User: The target is an AraC-type DNA-binding protein from Belliella, possibly just one domain of it.

Target sequence: MKETDLDDISKYIIDQELYKNPDLDSWLLAQKLEMEEEELLVAIKNKTGKPFKQVINEIRVKRLVRNLDKTILFQKPGYYYKLSGFKSRTPFERMFKKETGMTLSEYIRKLKSINQKIKY

Starting minibinder sequence: SEQRKEIARLVNEIIDMVYEEMKQVENDKYVGNFNPEMIKLFEIVEKAKSEEELIRGLKELKAELKALAERVKALEAAEAAAQ

Here is the predicted structure of the unmutated complex.
């Protein structure tokens, strides 16, 4: 796999919104890219030093962060990890903290605390 | 109070500026990063012991965000001119 192919792979995942599919795995992505699955996994590991799932989860969180807005305080529990393509909250919160320095739950709590302080 | 109203305006302006910055951090990439200025906002609000201290900190952060936005615009203009 060429280095430029990895950047194209990430662009493809983002443009096609494949990251939102919680069932996305290396086999499905390889089929869409018309590659052998092993070639895809080796290319990703060689370029990033990371397993496939970690690379996809990083994309999921980074895309979610780019799209955050003030409506975050009005969404139901679990809305964001499901929207981002995670199947469960714990791995989502761990990845969110890795990318941002805090869990989404901590972020929401801090925003609510600010609202309480400025209401008076 | 007028101080409470000013604090609310400053906080809302800062949050708007941070979210706008988050949308533009990596214009040629499709992945965003969480803005460290949001973390600074949380710290200012949590640490301030008076409304005066809070207003001062918020104005300072707003000025930092404005300066950052202006610097990004200047860099983008320089790149366009070099093309």
């Amino acid at each position: 796999m060429k280095e430029t192919d990895l950047d194209d792979i990430s662009k493809y995942i983002i443009d096609q919104e494949l990251y939102k599919n919680p069932d996305l795995d290396s086999w499905l992505l390889a089929q869409k890219l018309e590659m052998e699955e092993e070639e895809l996994l080796v290319a990703i590991k060689n370029k990033t030093g990371k397993p496939f799932k970690q690379v996809i989860n990083e994309i999921r969180v980074k895309r979610l962060v780019r799209n955050l807005d003030k409506t975050i305080l009005f969404q139901k529990p679990g809305y964001y990890y499901k929207l981002s393509g995670f199947k469960s909250r714990t791995p989502f919160e761990r990845m969110f903290k890795k990318e941002t320095g805090m869990t989404l739950s901590e972020y929401i709590r801090k925003l609510k605390s600010i609202n309480q302080k400025i209401k008076y | 109070s007028e101080q409470r109203k000013e604090i609310a305006r400053l906080v809302n302006e800062i949050i708007d500026m941070v979210y706008e910055e988050m949308k533009q951090v990596e214009n040629d990439k499709y992945v965003g990063n969480f803005n460290p200025e949001m973390i600074k906002l949380f710290e200012i609000v949590e640490k301030a012991k008076s409304e005066e201290e809070l207003i001062r900190g918020l104005k300072e952060l707003k000025a930092e965000l404005k300066a950052l936005a202006e610097r990004v615009k200047a860099l983008e203009a320089a790149e366009a001119a070099a093309q």

Expert: All structures and binding effects discussed here are computed predictions, and none has been measured.

User: The first round mutates the binder from R to E at position 4 and F to L at position 42. R4 hydrogen-bonds to the target's K117 and I118 backbone and touches I118 and Y120; F42 lies against its Y107, K110, L111 and I114. Is predicted binding more or less avid?

Expert: Far less avid, it seems, so the starting design remains the incumbent. No reliable bound arrangement emerges. Leucine may underfill the space the ring occupies, but the charge reversal could also contribute.

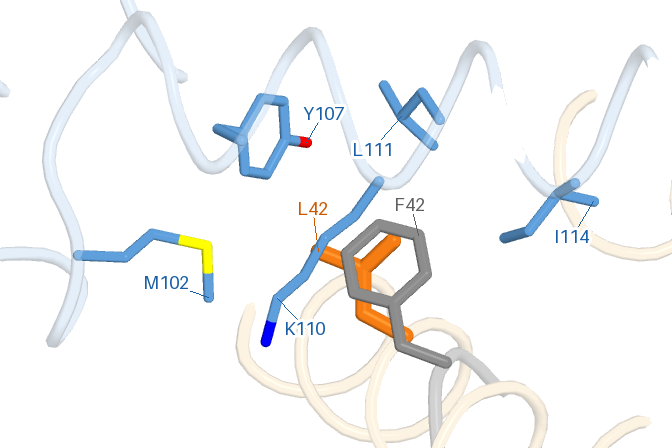
F to L at position 42 beside target Y107, K110, L111 and I114, with the old side chain gray, the new one orange and target residues blue. Throughout, dashed lines are the polar contacts of just the one model drawn; some don't hold up in repeat predictions, and the text doesn't count them.

User: Next come V to F at position 11, D to E at 16 and K to Y at 29. V11 touches target I118, D16 forms a salt bridge with target K70, and K29 has no lasting partner. Tell me whether predicted binding is better or worse.

Expert: Much worse. The binder shifts: F11 meets target I114 and I118, Y29 reaches target S10, and E16 loses the salt bridge. The bulkier side chains may not fit the original arrangement.

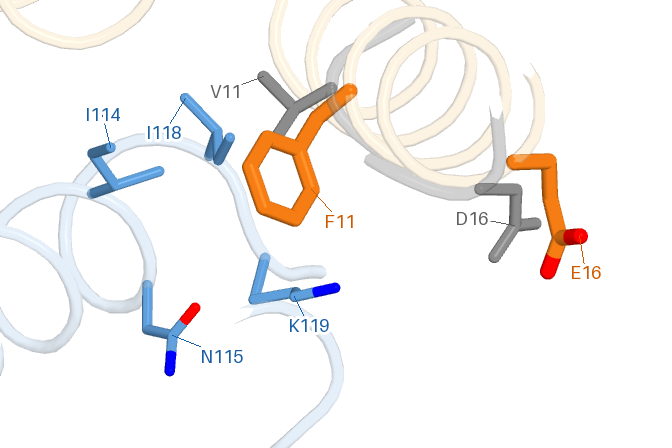
V to F at position 11 and D to E at 16 near target I114 and I118, with the old binder overlaid on the new pose.

User: Take D to P at position 16, Q to R at 24 and F to L at 42. D16 pairs with target K70, Q24 grazes target R66, and F42 sits against target Y107 and its neighbors. Describe how this variant compares with the incumbent.

Expert: It is predicted to bind far more weakly, with no dependable pose. Proline removes a charge partner and may disrupt the first helix, while position 42 again loses its ring.

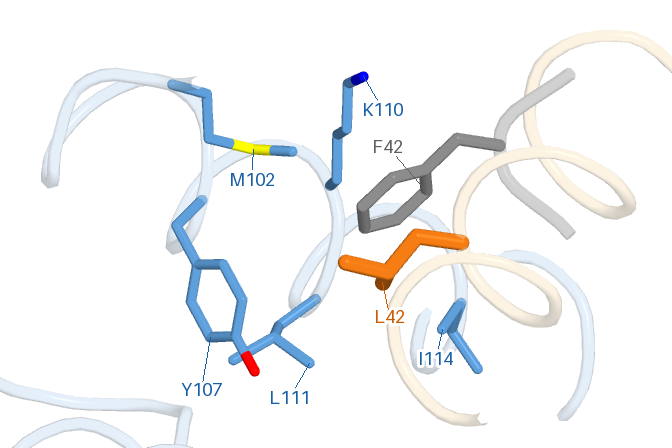
F to L at position 42 amid target M102, Y107, K110, L111 and I114.

User: Binder A8 only brushes target I118. After A to F at position 8, is binding more or less avid?

Expert: More avid, the prediction suggests, and this becomes the incumbent. F8 rests against target I118 and Y120, and binder K5 also meets Y120. The ring probably covers hydrophobic surface that alanine is too short to bury.

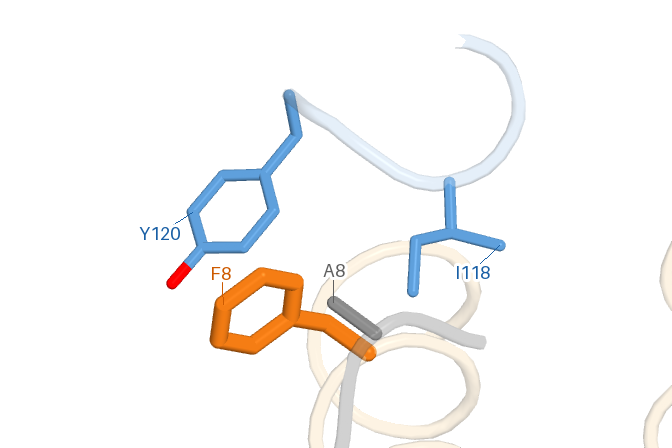
A to F at position 8 beside target I118 and Y120.

User: Now Y to F at position 19, M to Q at 22 and N to F at 35. Y19 contacts target L68, D69 and K70 and hydrogen-bonds to Y107. M22 skims target V65 and R66, and N35 holds nothing consistently. Better or worse?

Expert: Better in the prediction, so all three carry forward. F19 keeps its packing without the hydrogen bond, and Q22 touches target V65. F35 settles against target V65, L68, F96, T100 and Y107, while binder D28 gains salt bridges to target R63 and R66. Filling that largely nonpolar patch is a plausible explanation, though no mutation is isolated.

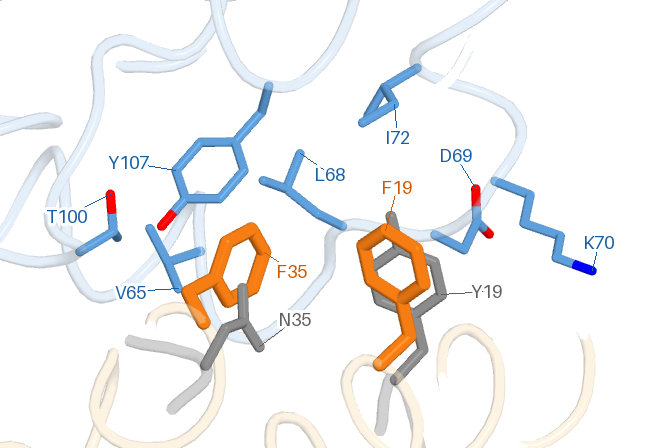
Y to F at position 19 and N to F at 35, with target V65, L68, D69, K70, T100 and Y107.

User: Q22 leans on target V65, and E46 forms a salt bridge with target K110. How does the variant with Q to P at position 22 and E to L at 46 compare?

Expert: Its modelled binding is much weaker. P22 merely grazes target R66, and L46 target K117. Leucine cannot replace the charge pair, and proline, lacking a backbone amide hydrogen, may distort the helix.

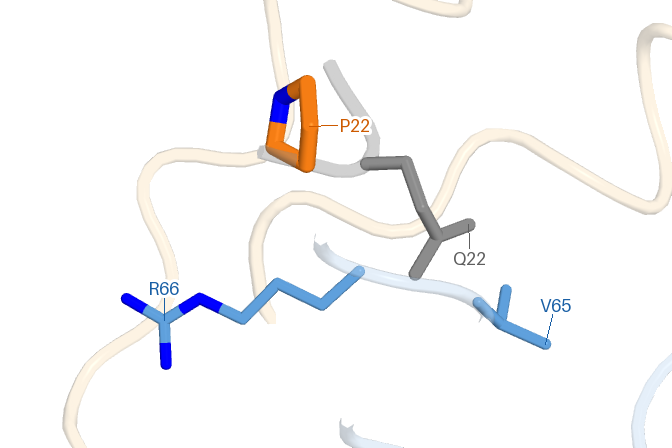
Q to P at position 22 near target V65 and R66.

User: F35 contacts target V65, L68, F96, T100 and Y107, while E51 has no regular partner. After F to L at position 35 and E to D at 51, is binding more or less avid?

Expert: Apparently neither; predicted binding looks unchanged, and the incumbent stays. L35 retains target V65, T100 and Y107, and D51 remains unengaged. A smaller hydrophobic side chain seems adequate in this setting.

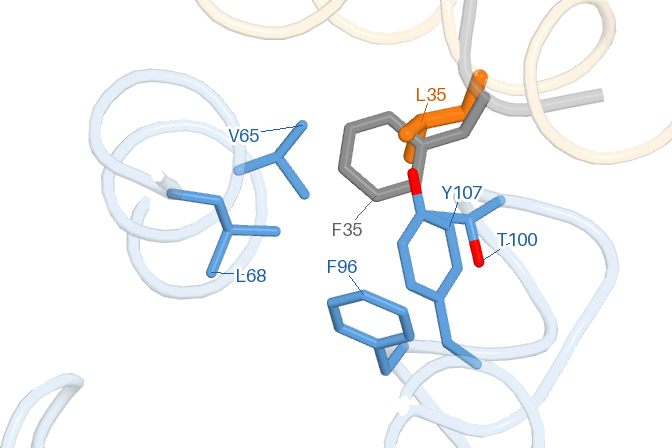
F to L at position 35 among target V65, L68, F96, T100 and Y107.

User: Consider I to K at position 7, F to Y at 19 and K to L at 29. I7 touches target I118, F19 lies along target L68, D69 and K70, and K29 brushes target K62. Better or worse?

Expert: Far worse, as modelled. The binder moves, with K7 hydrogen-bonding to the target's K117 and Y120 backbone, Y19 to target D69, and L29 touching target S10. Binder N12 loses its bond to target K70. The new bonds evidently do not make up for the displaced interface.

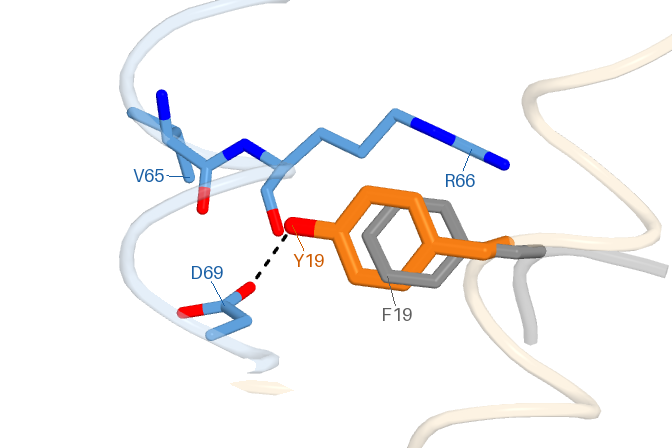
F to Y at position 19 near target V65, R66 and D69, with the old binder overlaid on the new pose.

User: In the incumbent, F8 rests on target I118. Describe binding with F to Y at position 8.

Expert: It is expected to bind about as the incumbent does, so F8 stays. Y8 contacts target I118 and Y120. The ring probably does the work, with the hydroxyl adding little.

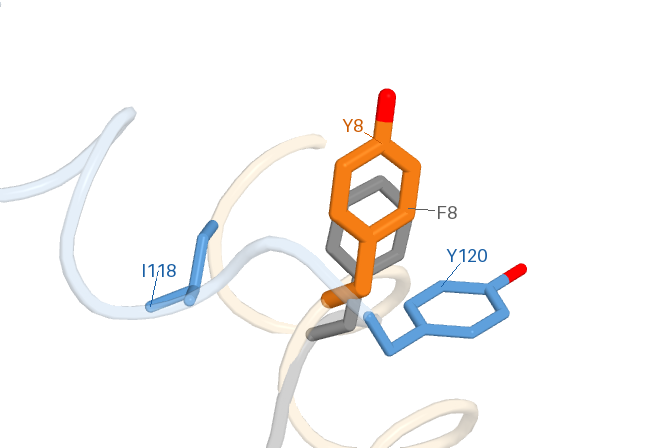
F to Y at position 8 beside target I118 and Y120.

User: F19 covers target L68, D69 and K70, and K23 lightly touches target R66. After F to R at position 19 and K to R at 23, is binding more or less avid?

Expert: Far less avid, it seems; the prediction finds no convincing complex. Arginine at 19 replaces a nonpolar ring with positive charge near target K70 and R66, which may repel it.

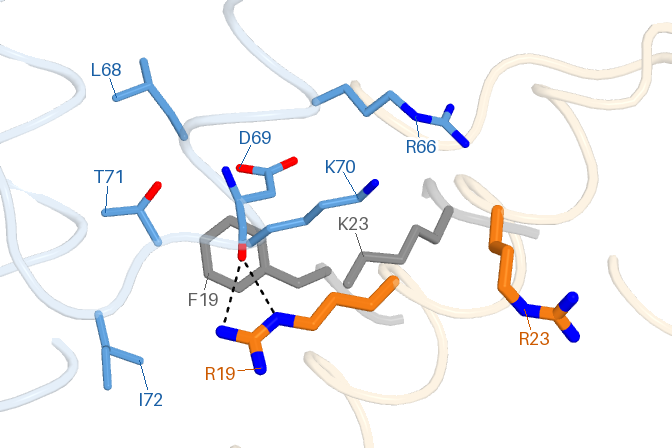
F to R at position 19 and K to R at 23, with target R66, L68, D69 and K70.

User: Another round has F to H at position 19, F to Y at 35 and F to Y at 42. On the target, F19 meets L68 through K70, F35 the patch around F96, and F42 the one around L111. Better or worse?

Expert: Much worse by prediction, with the binder's placement uncertain. Each ring becomes more polar, and burying polar groups without partners is costly, although the responsible position is unclear.

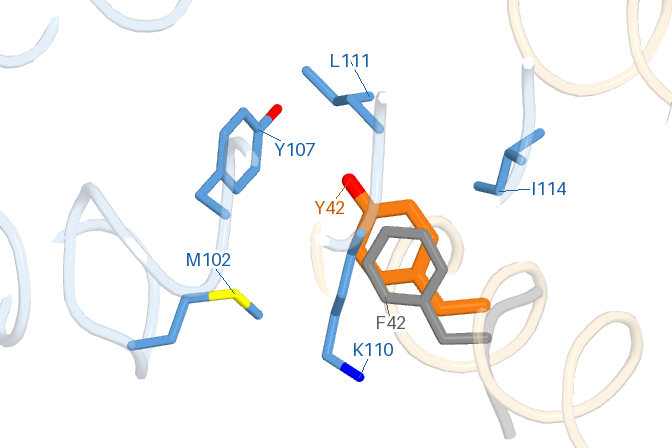
F to Y at position 42 amid target M102, Y107, K110, L111 and I114.

User: K23 skims target R66, while D28 touches target K62 and forms salt bridges with R63 and R66. Describe the variant with K to P at position 23 and D to N at 28.

Expert: It is computed to bind far more weakly, in a shifted pose. P23 grazes target D7, and N28 has no lasting contact. Neutralizing the aspartate probably releases the arginines, and proline may disturb the helix.

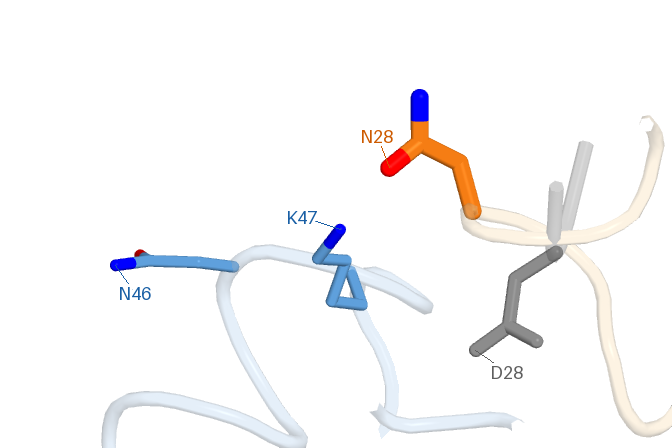
D to N at position 28 with target N46 and K47, the old binder overlaid on the new pose.

User: N12 hydrogen-bonds to target K70, V25's backbone bonds to target R66, and E46 pairs with target K110. After N to S at position 12, V to L at 25 and E to Q at 46, is binding more or less avid?

Expert: Less avid in the prediction. L25 keeps the backbone bond, but S12 loses K70 and Q46 only brushes target K117. Serine may be too short, and glutamine lacks the charge for a salt bridge.

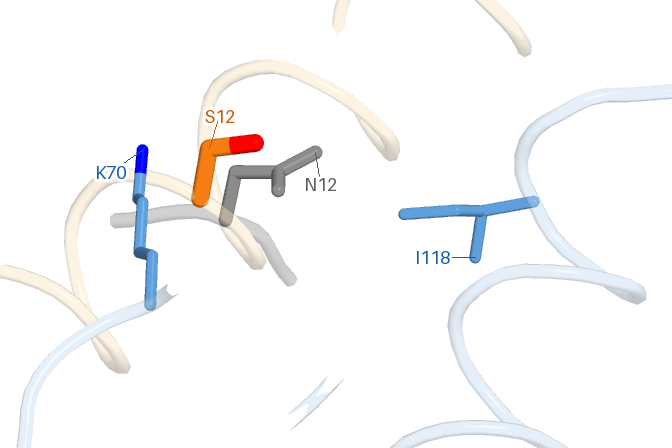
N to S at position 12 with target K70 and I118.

User: What about E to R at position 26 and G to L at 32? E26 grazes target R66, and G32 target E99 and T100. Better or worse?

Expert: Better, as predicted, and both mutations enter the incumbent. R26 still only grazes R66, whereas L32 nestles against target K62, V65 and E99, and binder F35 gains target M102. Leucine may fill a gap and steady the second helix, though R26 could contribute.

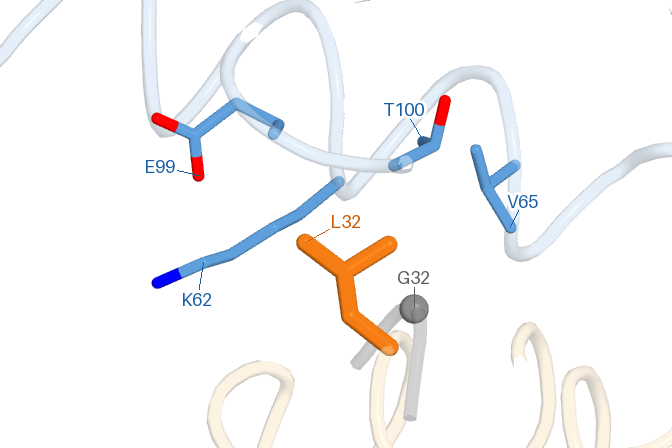
G to L at position 32 among target K62, V65, E99 and T100.

User: Take R to V at position 4, L to P at 32 and M to Y at 38. R4 bonds to the target's K119 backbone, L32 meets target K62, V65 and E99, and M38 target Y107 and L111. How does this compare?

Expert: Predicted binding is much weaker. V4 loses contact, P32 keeps only K62, Y38 keeps only Y107, and binder F35 loses target M102 and Y107. Proline or the bulky tyrosine may unseat the second helix.

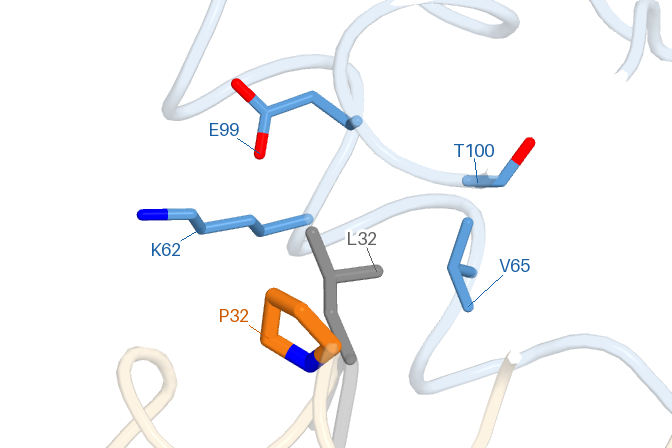
L to P at position 32 among target K62, V65, E99 and T100.

User: R4 has that hydrogen bond to the target's K119 backbone. After R to A at position 4 alone, is binding more or less avid?

Expert: Apparently neither in the prediction, and R4 stays. A4 just brushes target Y120, so the hydrogen bond seems dispensable. That points toward position 42 in the first round, though glutamate at 4 could do harm that alanine does not.

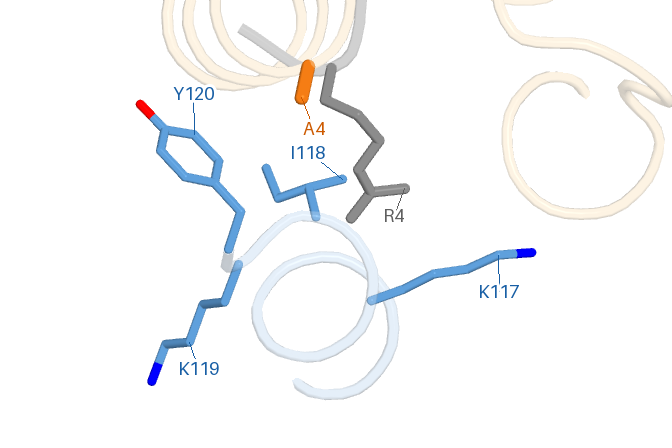
R to A at position 4 near target K117, I118, K119 and Y120.

User: Now K to I at position 23, N to A at 27 and F to H at 42. K23's backbone bonds to target R66, N27 skims it, and F42 contacts target M102, Y107, K110, L111 and I114. Better or worse?

Expert: Far worse, the modelling suggests, with no trustworthy pose. Histidine is smaller and more polar than phenylalanine and probably suits this hydrophobic site poorly, but the other mutations cannot be excluded.

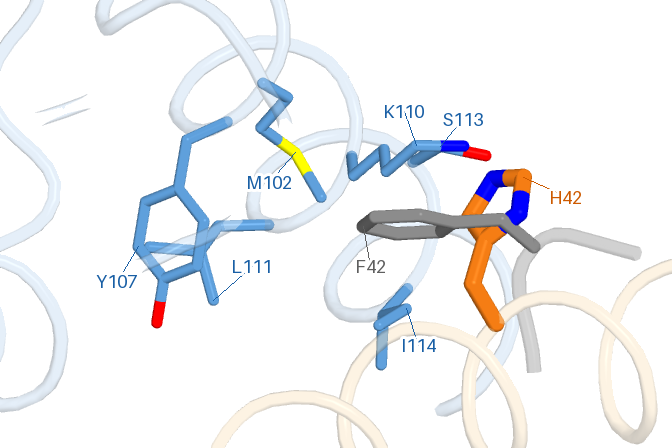
F to H at position 42 amid target M102, Y107, K110, L111 and I114.

User: F35 now contacts target F96, T100, M102 and Y107. Describe binding with F to I at position 35.

Expert: It is predicted to match the incumbent, which stays. I35 trades F96 and M102 for target V65, and binder I15 gains target L111. The new contacts may offset the lost ones.

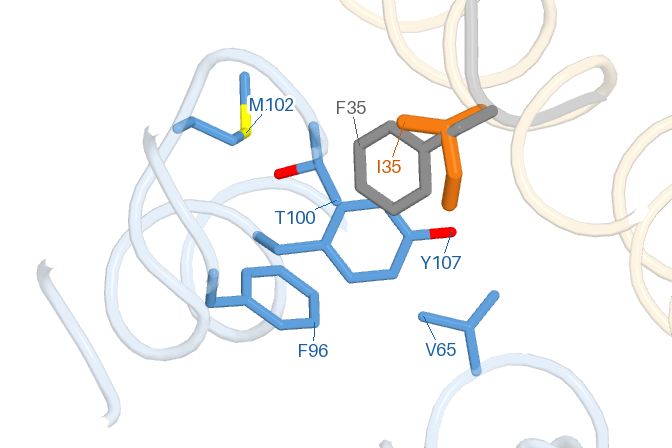
F to I at position 35 among target V65, F96, T100, M102 and Y107.

User: With F35 making those same contacts, is binding more or less avid after F to L at position 35?

Expert: Less avid, the prediction indicates. L35 touches target V65, T100 and Y107, just as isoleucine does, so these contacts do not explain the difference. Leucine looks neutral earlier, alongside D51 and before R26 and L32 arrive, so its effect may depend on the background.

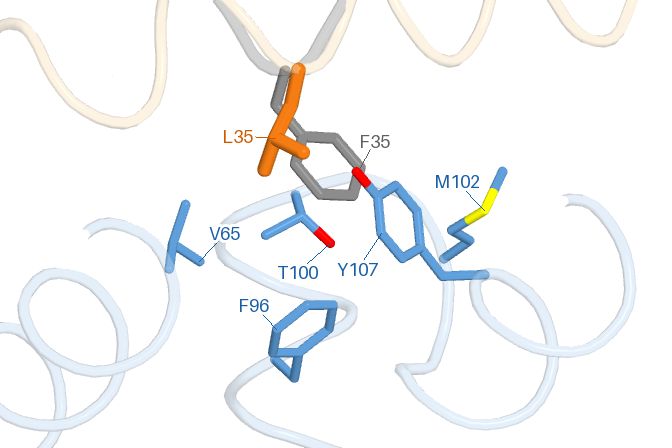
F to L at position 35 among target V65, F96, T100, M102 and Y107.

User: Which design is best overall?

Expert: The incumbent carrying F8, F19, Q22, R26, L32 and F35. It has a confidently modelled interface and is predicted to bind far better than the start.

Final sequence: SEQRKEIFRLVNEIIDMVFEEQKQVRNDKYVLNFFPEMIKLFEIVEKAKSEEELIRGLKELKAELKALAERVKALEAAEAAAQ

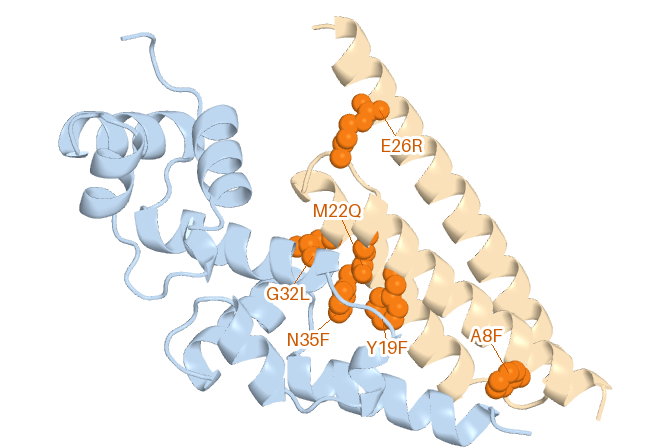
The final complex, with the target pale blue, the binder pale orange and side chains that differ from the start as orange spheres.

User: What does this target want from a binder?

Expert: The predictions favor a hydrophobic core on the binder's second helix. That means phenylalanine at 42 against target M102, Y107, L111 and I114, phenylalanine or isoleucine at 35 against target T100 and Y107, and probably leucine at 32 against target V65. On the first helix, they favor an aromatic ring at 8 for target I118 and Y120, and phenylalanine at 19 along target L68 through K70. Binder R4 appears optional.

Around this core, they favor acidic or polar partners for the target's basic residues: binder N12 and D16 for K70, D28 for R63 and R66, and E46 for K110. They disfavor removing those partners, putting proline in the interface helices, replacing F42, or making position 19 more polar. These warnings come from combined mutations, so each individual cause remains an inference.